# Substitutions in a minibinder against shikimate kinase

The starting design was a three-helix minibinder of 74 residues, modelled against shikimate kinase from Actinomycetota. All structures and binding outcomes here were computed, not measured.

Target sequence: MIVLVGFMGAGKTTVGRILARRLGVPFRDSDVVIEQRAGRPIRQIFAEEGEPAFRDLEHKVIADLLDGTDSVLALGGGAVQRADTRDLLKDVPVAYLRISYAEAMRRVGGDQGRPMLVRPDVAQLHAERDLVYAEAATVTVDAGTSPPEAIARDILTLLADAEAS

Starting design: GLTRRERRRTEELNRQLSGYATMLMYAYDGAINSPEDTEDNRAAIALARAFYDVDLEDEAALERVLEAIRALFQ

Helix 1 supplied much of the interface. Binder Met25 lay against target Phe7, Met8 and Leu125, while binder Tyr26 reached in beside target Ile42 and Phe54 and hydrogen-bonded to Arg55 and Glu58. On helix 2, binder Phe51 and Tyr52 together covered target Met8, Met105, Val108, Arg119 and Val122. Helix 3 met the target around Arg43 and Ala47. Each trial was compared with the baseline, meaning the best design up to that point.

## Trial 1: Leu72Phe

The Leu72Phe variant was predicted to lose affinity for the target. Binder Leu72, on helix 3, had only grazed target Arg43. The variant could not be placed reliably, so the contacts of the new ring were unknown, although crowding beside binder Phe73 was one possibility. The starting design remained the baseline.

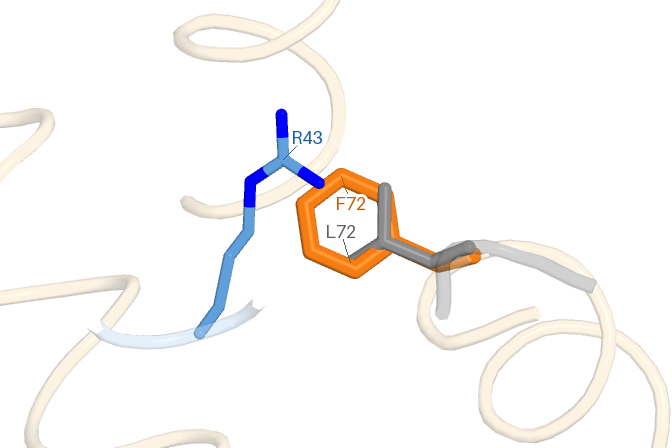
Leu72Phe near target Arg43, overlaid on the earlier design's pose, with the old side chain gray, the new one orange and target residues blue. Only one of the repeated predictions is pictured each time, with dashes for its possible hydrogen bonds; some don't hold up in repeat predictions, and the text doesn't count them.

## Trial 2: Asn33Glu and Leu56Phe

The variant with Asn33Glu and Leu56Phe bound the target far worse in the prediction. Binder Asn33 on helix 1 had lightly touched target Thr13, and binder Leu56, in a loop, had rested on target Arg119 and Pro120. No dependable model of the complex emerged. The added charge, the added bulk or both could have been responsible, and neither substitution was kept.

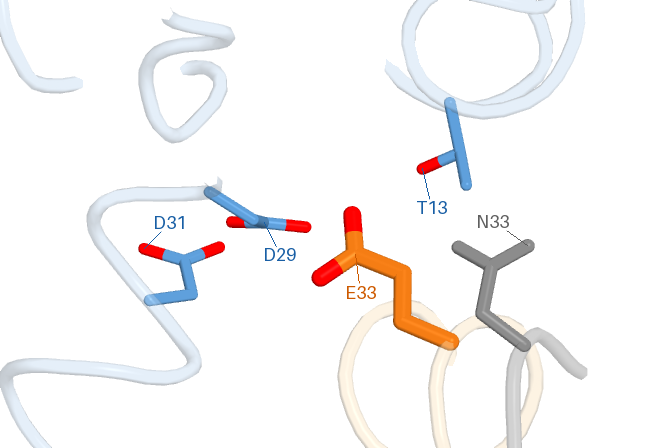
Asn33Glu overlaid on the earlier design's pose, with target Thr13, Asp29 and Asp31.

## Trial 3: Phe51Ile

Predicted binding after Phe51Ile was far weaker. The ring of binder Phe51 had lain against target Arg119 and Val122, and with isoleucine the binder's position became uncertain. A flat ring can cover both an arginine side chain and a neighbouring valine, a span that the shorter, branched isoleucine probably could not match. Phe51 was retained.

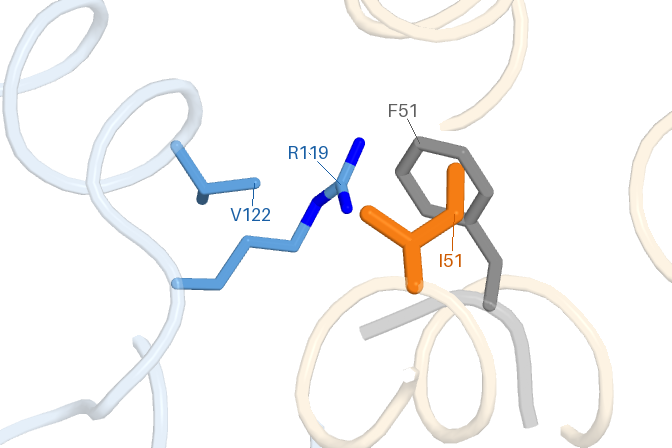
Phe51Ile beside target Arg119 and Val122.

## Trial 4: Met25Gln

With Met25Gln, computed binding went down sharply. Binder Met25 had occupied a hydrophobic patch formed by target Phe7, Met8 and Leu125, and the variant gave no trustworthy pose. Glutamine is about as long as methionine, which pointed to polarity as the problem: an amide is costly to bury without hydrogen-bonding partners. The baseline was unchanged.

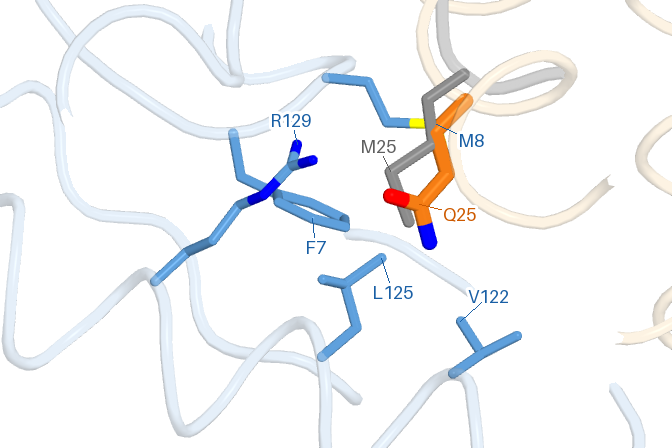
Met25Gln among target Phe7, Met8, Val122, Leu125 and Arg129.

## Trial 5: Leu17Gln

The affinity prediction for Leu17Gln showed a large decline from the baseline. Binder Leu17, on helix 1, had made only marginal contact with target Arg119, yet the variant had no well-defined placement. So slight a contact did not explain the result. Leucine stayed.

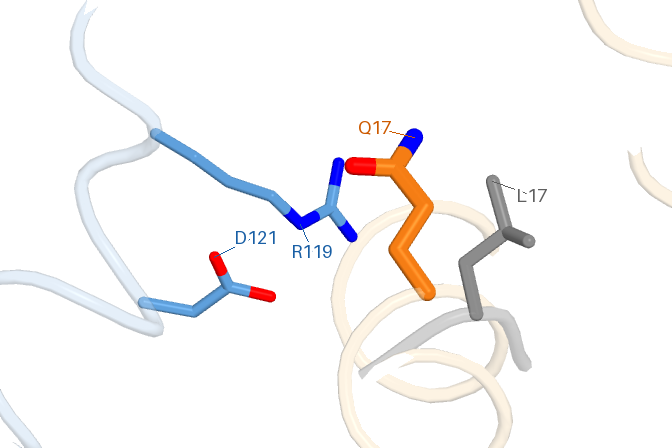
Leu17Gln superimposed on the earlier design's pose, near target Arg119 and Asp121.

## Trial 6: Phe73Ala

With Phe73Ala, the modelled association with the target seemed to improve greatly. Binder Phe73 on helix 3 had pressed against target Arg43 and Ala47, whereas alanine only brushed those residues and Gln44. Elsewhere, the backbone of binder Leu72 gained a hydrogen bond to target Arg43, and binder Arg49 came to rest against target Gly109.

The ring may have been propping helix 3 away from a better position, in which case its contacts had cost more than they contributed. Phe73Ala was carried forward into the new baseline.

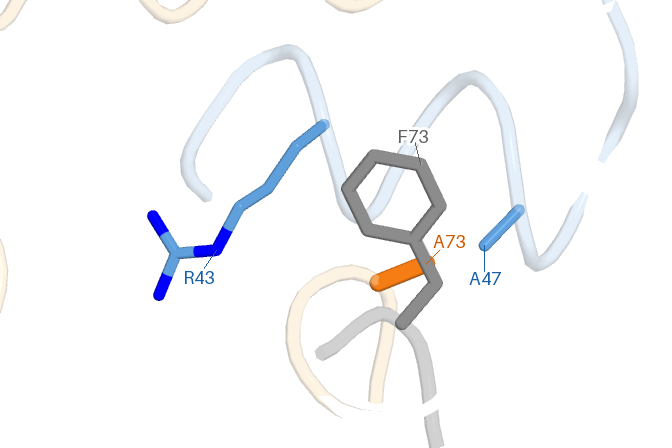
Phe73Ala facing target Arg43 and Ala47.

## Trial 7: Leu17Ala

The Leu17Ala variant was predicted to lose much of the baseline's affinity. Binder Leu17 had again been at the very edge of contact with target Arg119, and the alanine variant could not be positioned with confidence. Since alanine is nonpolar and favors helices, the polarity of glutamine was unlikely to be the whole story at this position. Leucine's bulk perhaps supported the binder's own fold, and it was retained.

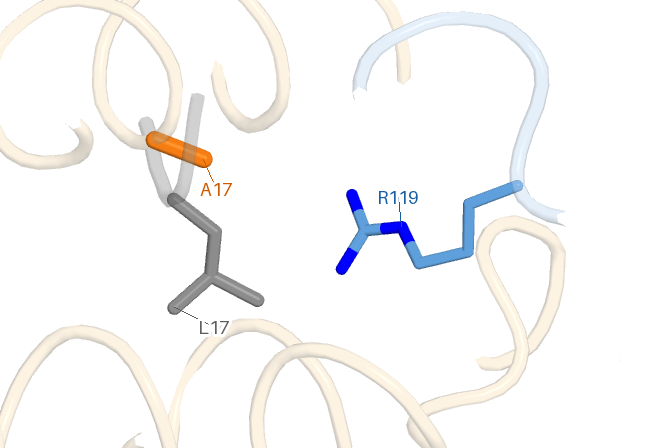
Leu17Ala near target Arg119.

## Trial 8: Met23Val

The Met23Val variant was computed to bind the target far worse. Valine on helix 1 still touched target Arg43 and Phe46, as methionine had, but other contacts disappeared. Binder Tyr26 lost a hydrogen bond to the backbone of target Ala79, binder Arg49 left target Gly109, and the backbone of binder Leu72 no longer bonded to target Arg43.

Valine is short, branches close to the backbone and suits helices less well, so it may have altered how the whole binder was seated. Met23 stayed in the baseline.

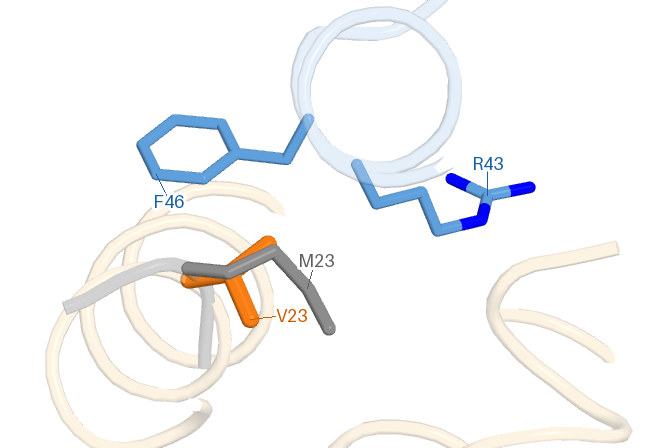
Met23Val against target Arg43 and Phe46.

## Trial 9: Asn33Thr and Phe51Trp

Binding after Asn33Thr and Phe51Trp was predicted to be far weaker. In the baseline, binder Asn33 hydrogen-bonded to target Thr13 and binder Phe51 covered target Arg119 and Val122. The variant yielded no reliable complex. Threonine may have been too short to keep the bond, or tryptophan too large for the space, but the trial could not separate these effects. Both were dropped.

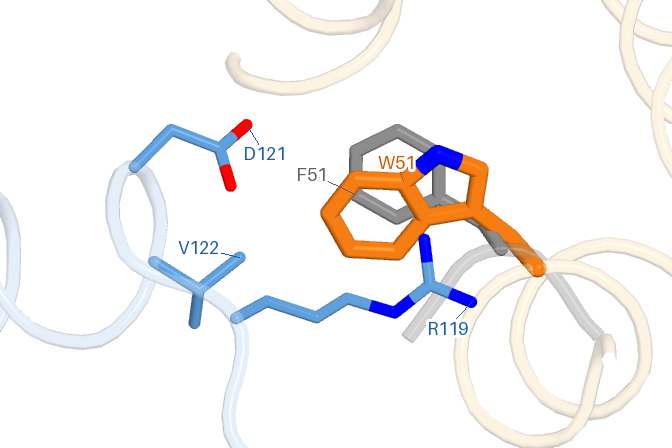
Phe51Trp with target Arg119, Asp121 and Val122.

## Trial 10: Ser18Tyr and Tyr28Phe

With Ser18Tyr and Tyr28Phe, both on helix 1, modelled binding fell steeply. Binder Ser18 had hydrogen-bonded to target Asp121, and binder Tyr28 had leaned on target Met8 and Val108. The new arrangement was too uncertain to read. A large ring in place of serine could have caused crowding, though a cost from removing the Tyr28 hydroxyl could not be excluded. Neither substitution went forward.

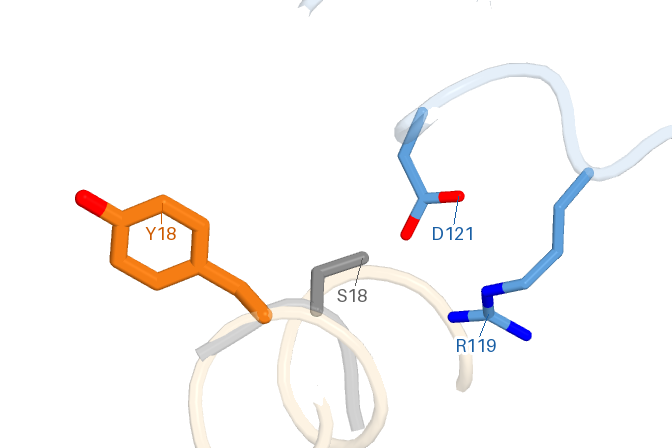
Ser18Tyr laid over the earlier design's pose, beside target Arg119 and Asp121.

## Trial 11: Ser18Glu

Computed affinity for Ser18Glu marked a large decline from the baseline. Glutamate still touched target Asp121, but it replaced serine's hydrogen bond with a close approach between negative charges. Binder Phe51 also lost contact with target Val122. Repulsion was the likely cause, possibly compounded by size, which would also fit the variant containing Tyr18. Serine was kept.

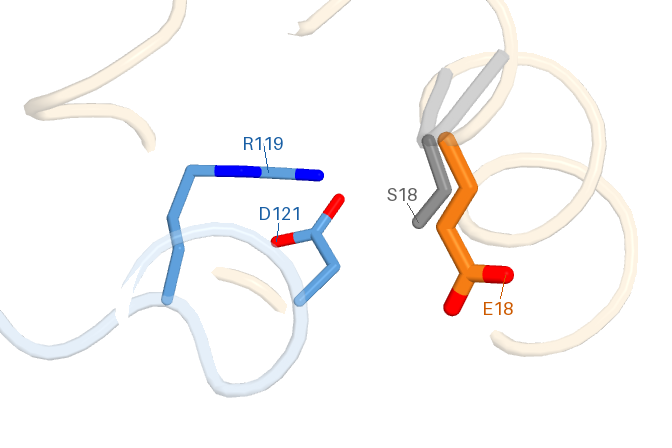
Ser18Glu next to target Arg119 and Asp121.

## Trial 12: Leu72Phe

With Leu72Phe, now made alongside binder Ala73, the predicted association seemed to improve. Like leucine, phenylalanine lay against target Arg43 and hydrogen-bonded to it through the backbone. Binder Met25 gained contact with target Val122, and the backbone of binder Gln74 bonded to target Arg43. Hydrogen bonds were lost between binder Thr22 and target Arg129, and between binder Asp53 and the backbone of target Leu117.

The same substitution had ranked worse in trial 1, and the backgrounds differed only at binder position 73. Removing the ring there plausibly made room for one at position 72. The baseline now carried Leu72Phe and Phe73Ala.

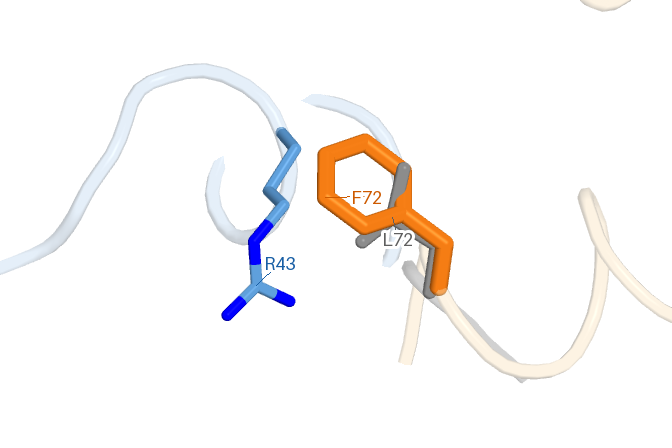
Leu72Phe beside target Arg43.

## Trial 13: Tyr26His and Gln74Leu

The variant with Tyr26His and Gln74Leu was predicted to lose affinity. Binder Tyr26 had hydrogen-bonded to target Arg55 and Glu58 and to the backbone of Gly78 and Ala79. Histidine stayed against target Ile42, Phe54 and Gly76, but exchanged that network for a bond to Asp31. At the binder's C terminus, the backbone hydrogen bond of residue 74 moved from target Arg43 to Gln44.

The shorter reach of histidine offered a plausible explanation, although neither substitution was tested alone. Both were set aside.

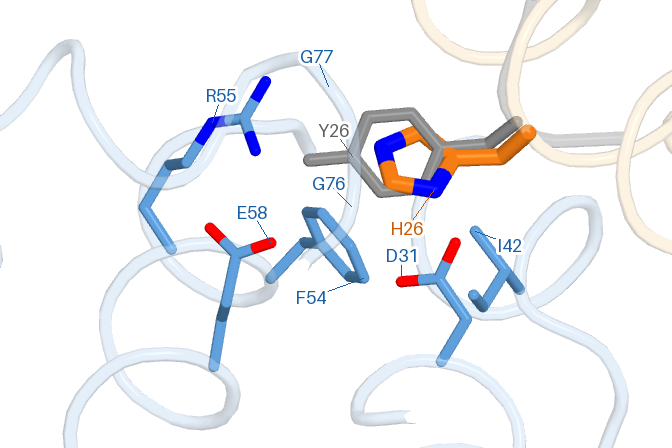
Tyr26His among target Asp31, Ile42, Phe54, Arg55, Glu58, Gly76 and Gly77.

## Trial 14: Leu17Phe

The Leu17Phe variant bound far worse in the model. Leucine had only skimmed target Arg119, and no convincing pose was found with phenylalanine. Polar, smaller and larger replacements had now all fared badly. This suggested a need for leucine's particular shape, perhaps within the binder itself, though the interface contacts could not establish that. The baseline stood.

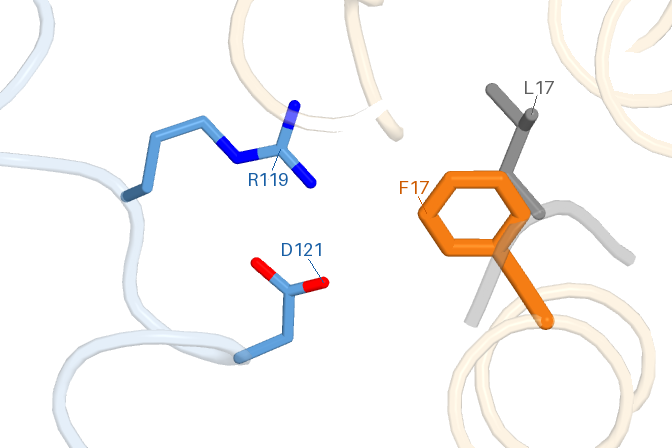
Leu17Phe near target Arg119 and Asp121.

## Trial 15: Asn33His

Expected binding after Asn33His was weaker. Histidine remained against target Thr13 but lacked the hydrogen bond that asparagine had made, and the backbone of binder Gln74 lost its bond to target Arg43. Here position 33 was changed alone, and the result suggested that the compact amide met the threonine at a better distance or angle than a ring could. Asn33 was retained.

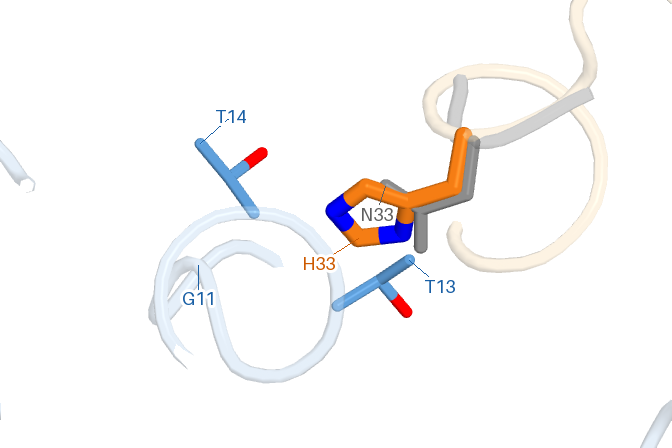
Asn33His with target Gly11, Thr13 and Thr14.

## Trial 16: Thr22Glu and Tyr52Val

With Thr22Glu and Tyr52Val, predicted binding went up. Binder Glu22 kept threonine's contact with target Phe46, lay along Arg55 and formed salt bridges with Arg55 and Arg129, although it also approached the like charge of target Glu51. Binder Val52 still met target Met105 and Val108 but gave up tyrosine's contacts with Met8 and Val122. The backbone bond from binder Gln74 to target Arg43 was also lost.

Pairing with the arginines may have outweighed the repulsion and the reduced packing, but the gain could be assigned only to the substitutions together. Both entered the baseline.

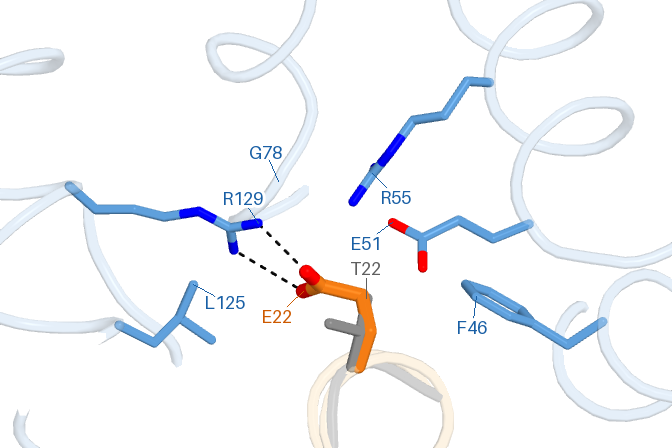
Thr22Glu among target Phe46, Glu51, Arg55, Gly78, Leu125 and Arg129.

## Trial 17: Tyr28Glu

The affinity computed for Tyr28Glu was a decline from the baseline. Binder Tyr28 had covered target Met8 and Val108 and hydrogen-bonded to the backbone of Arg107, whereas glutamate scarcely reached Val108. Neighbouring binder Asp29 lost its salt bridge with target Lys12 and its bond to the backbone of Gly9, and ended up near the negative charge of target Asp31. Binder Arg49 also lost its bond to the backbone of target Val108.

A carboxylate appeared to be a poor cover for this nonpolar surface, with effects that spread to nearby polar contacts. Tyr28 stayed.

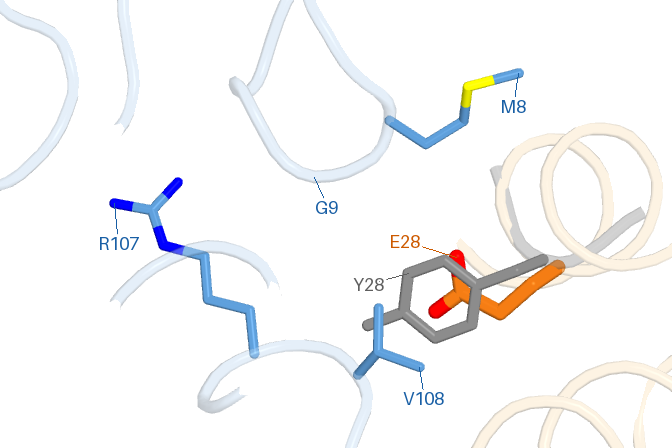
Tyr28Glu beside target Met8, Gly9, Arg107 and Val108.

## Trial 18: Leu56Lys

With Leu56Lys, the modelled association seemed to hold. Lysine kept leucine's contact with target Pro120 but not the one with Arg119, which suggested that the latter mattered little at this loop position. With no clear gain, the baseline kept Leu56.

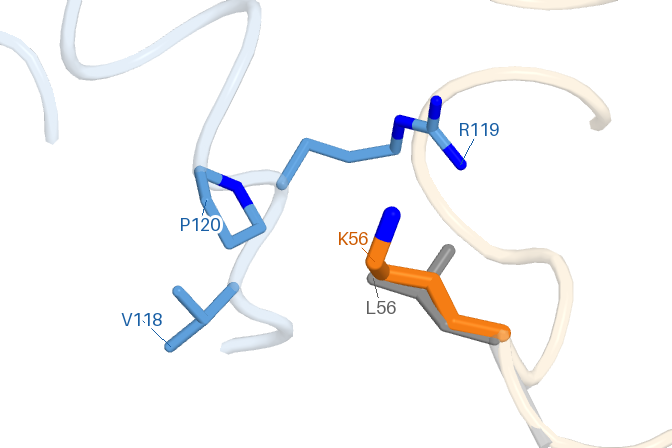
Leu56Lys near target Val118, Arg119 and Pro120.

## The final design

The best design overall came from trial 16 and carried Thr22Glu, Tyr52Val, Leu72Phe and Phe73Ala. It was predicted to bind far better than the start, and its interface was modelled with confidence.

Final sequence: GLTRRERRRTEELNRQLSGYAEMLMYAYDGAINSPEDTEDNRAAIALARAFVDVDLEDEAALERVLEAIRAFAQ

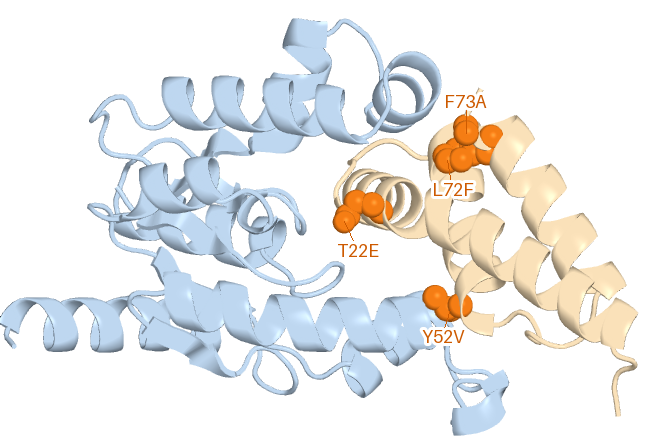
The whole final complex, with the target pale blue, the binder pale orange and the side chains that differ from the start shown as orange spheres.

## What this target wants from a binder

The predictions favored nonpolar packing from helices 1 and 2. Flexible methionines suited binder position 23, against target Arg43 and Phe46, and position 25, against target Phe7, Met8, Val122 and Leu125. Aromatic rings suited binder position 28, as tyrosine over target Met8 and Val108, and position 51, as phenylalanine over target Arg119 and Val122. Leucine was strongly preferred at binder position 17 despite its minimal contact.

Among the polar contacts, the models favored a small hydrogen-bond donor, binder Ser18, at target Asp121, and an amide, binder Asn33, at target Thr13. On evidence from paired substitutions only, they also favored binder Tyr26 reaching target Arg55 and Glu58, and an acidic binder Glu22 between target Arg55 and Arg129, accompanied by binder Val52. Near target Arg43, helix 3 did best with a ring at position 72 and a small residue at 73. Binder position 56 accepted either leucine or lysine.

The predictions argued against a negative charge at binder position 18 or 28, a polar amide at 25, short branched side chains at 23 or 51, and phenylalanine at 73, especially beside another at 72.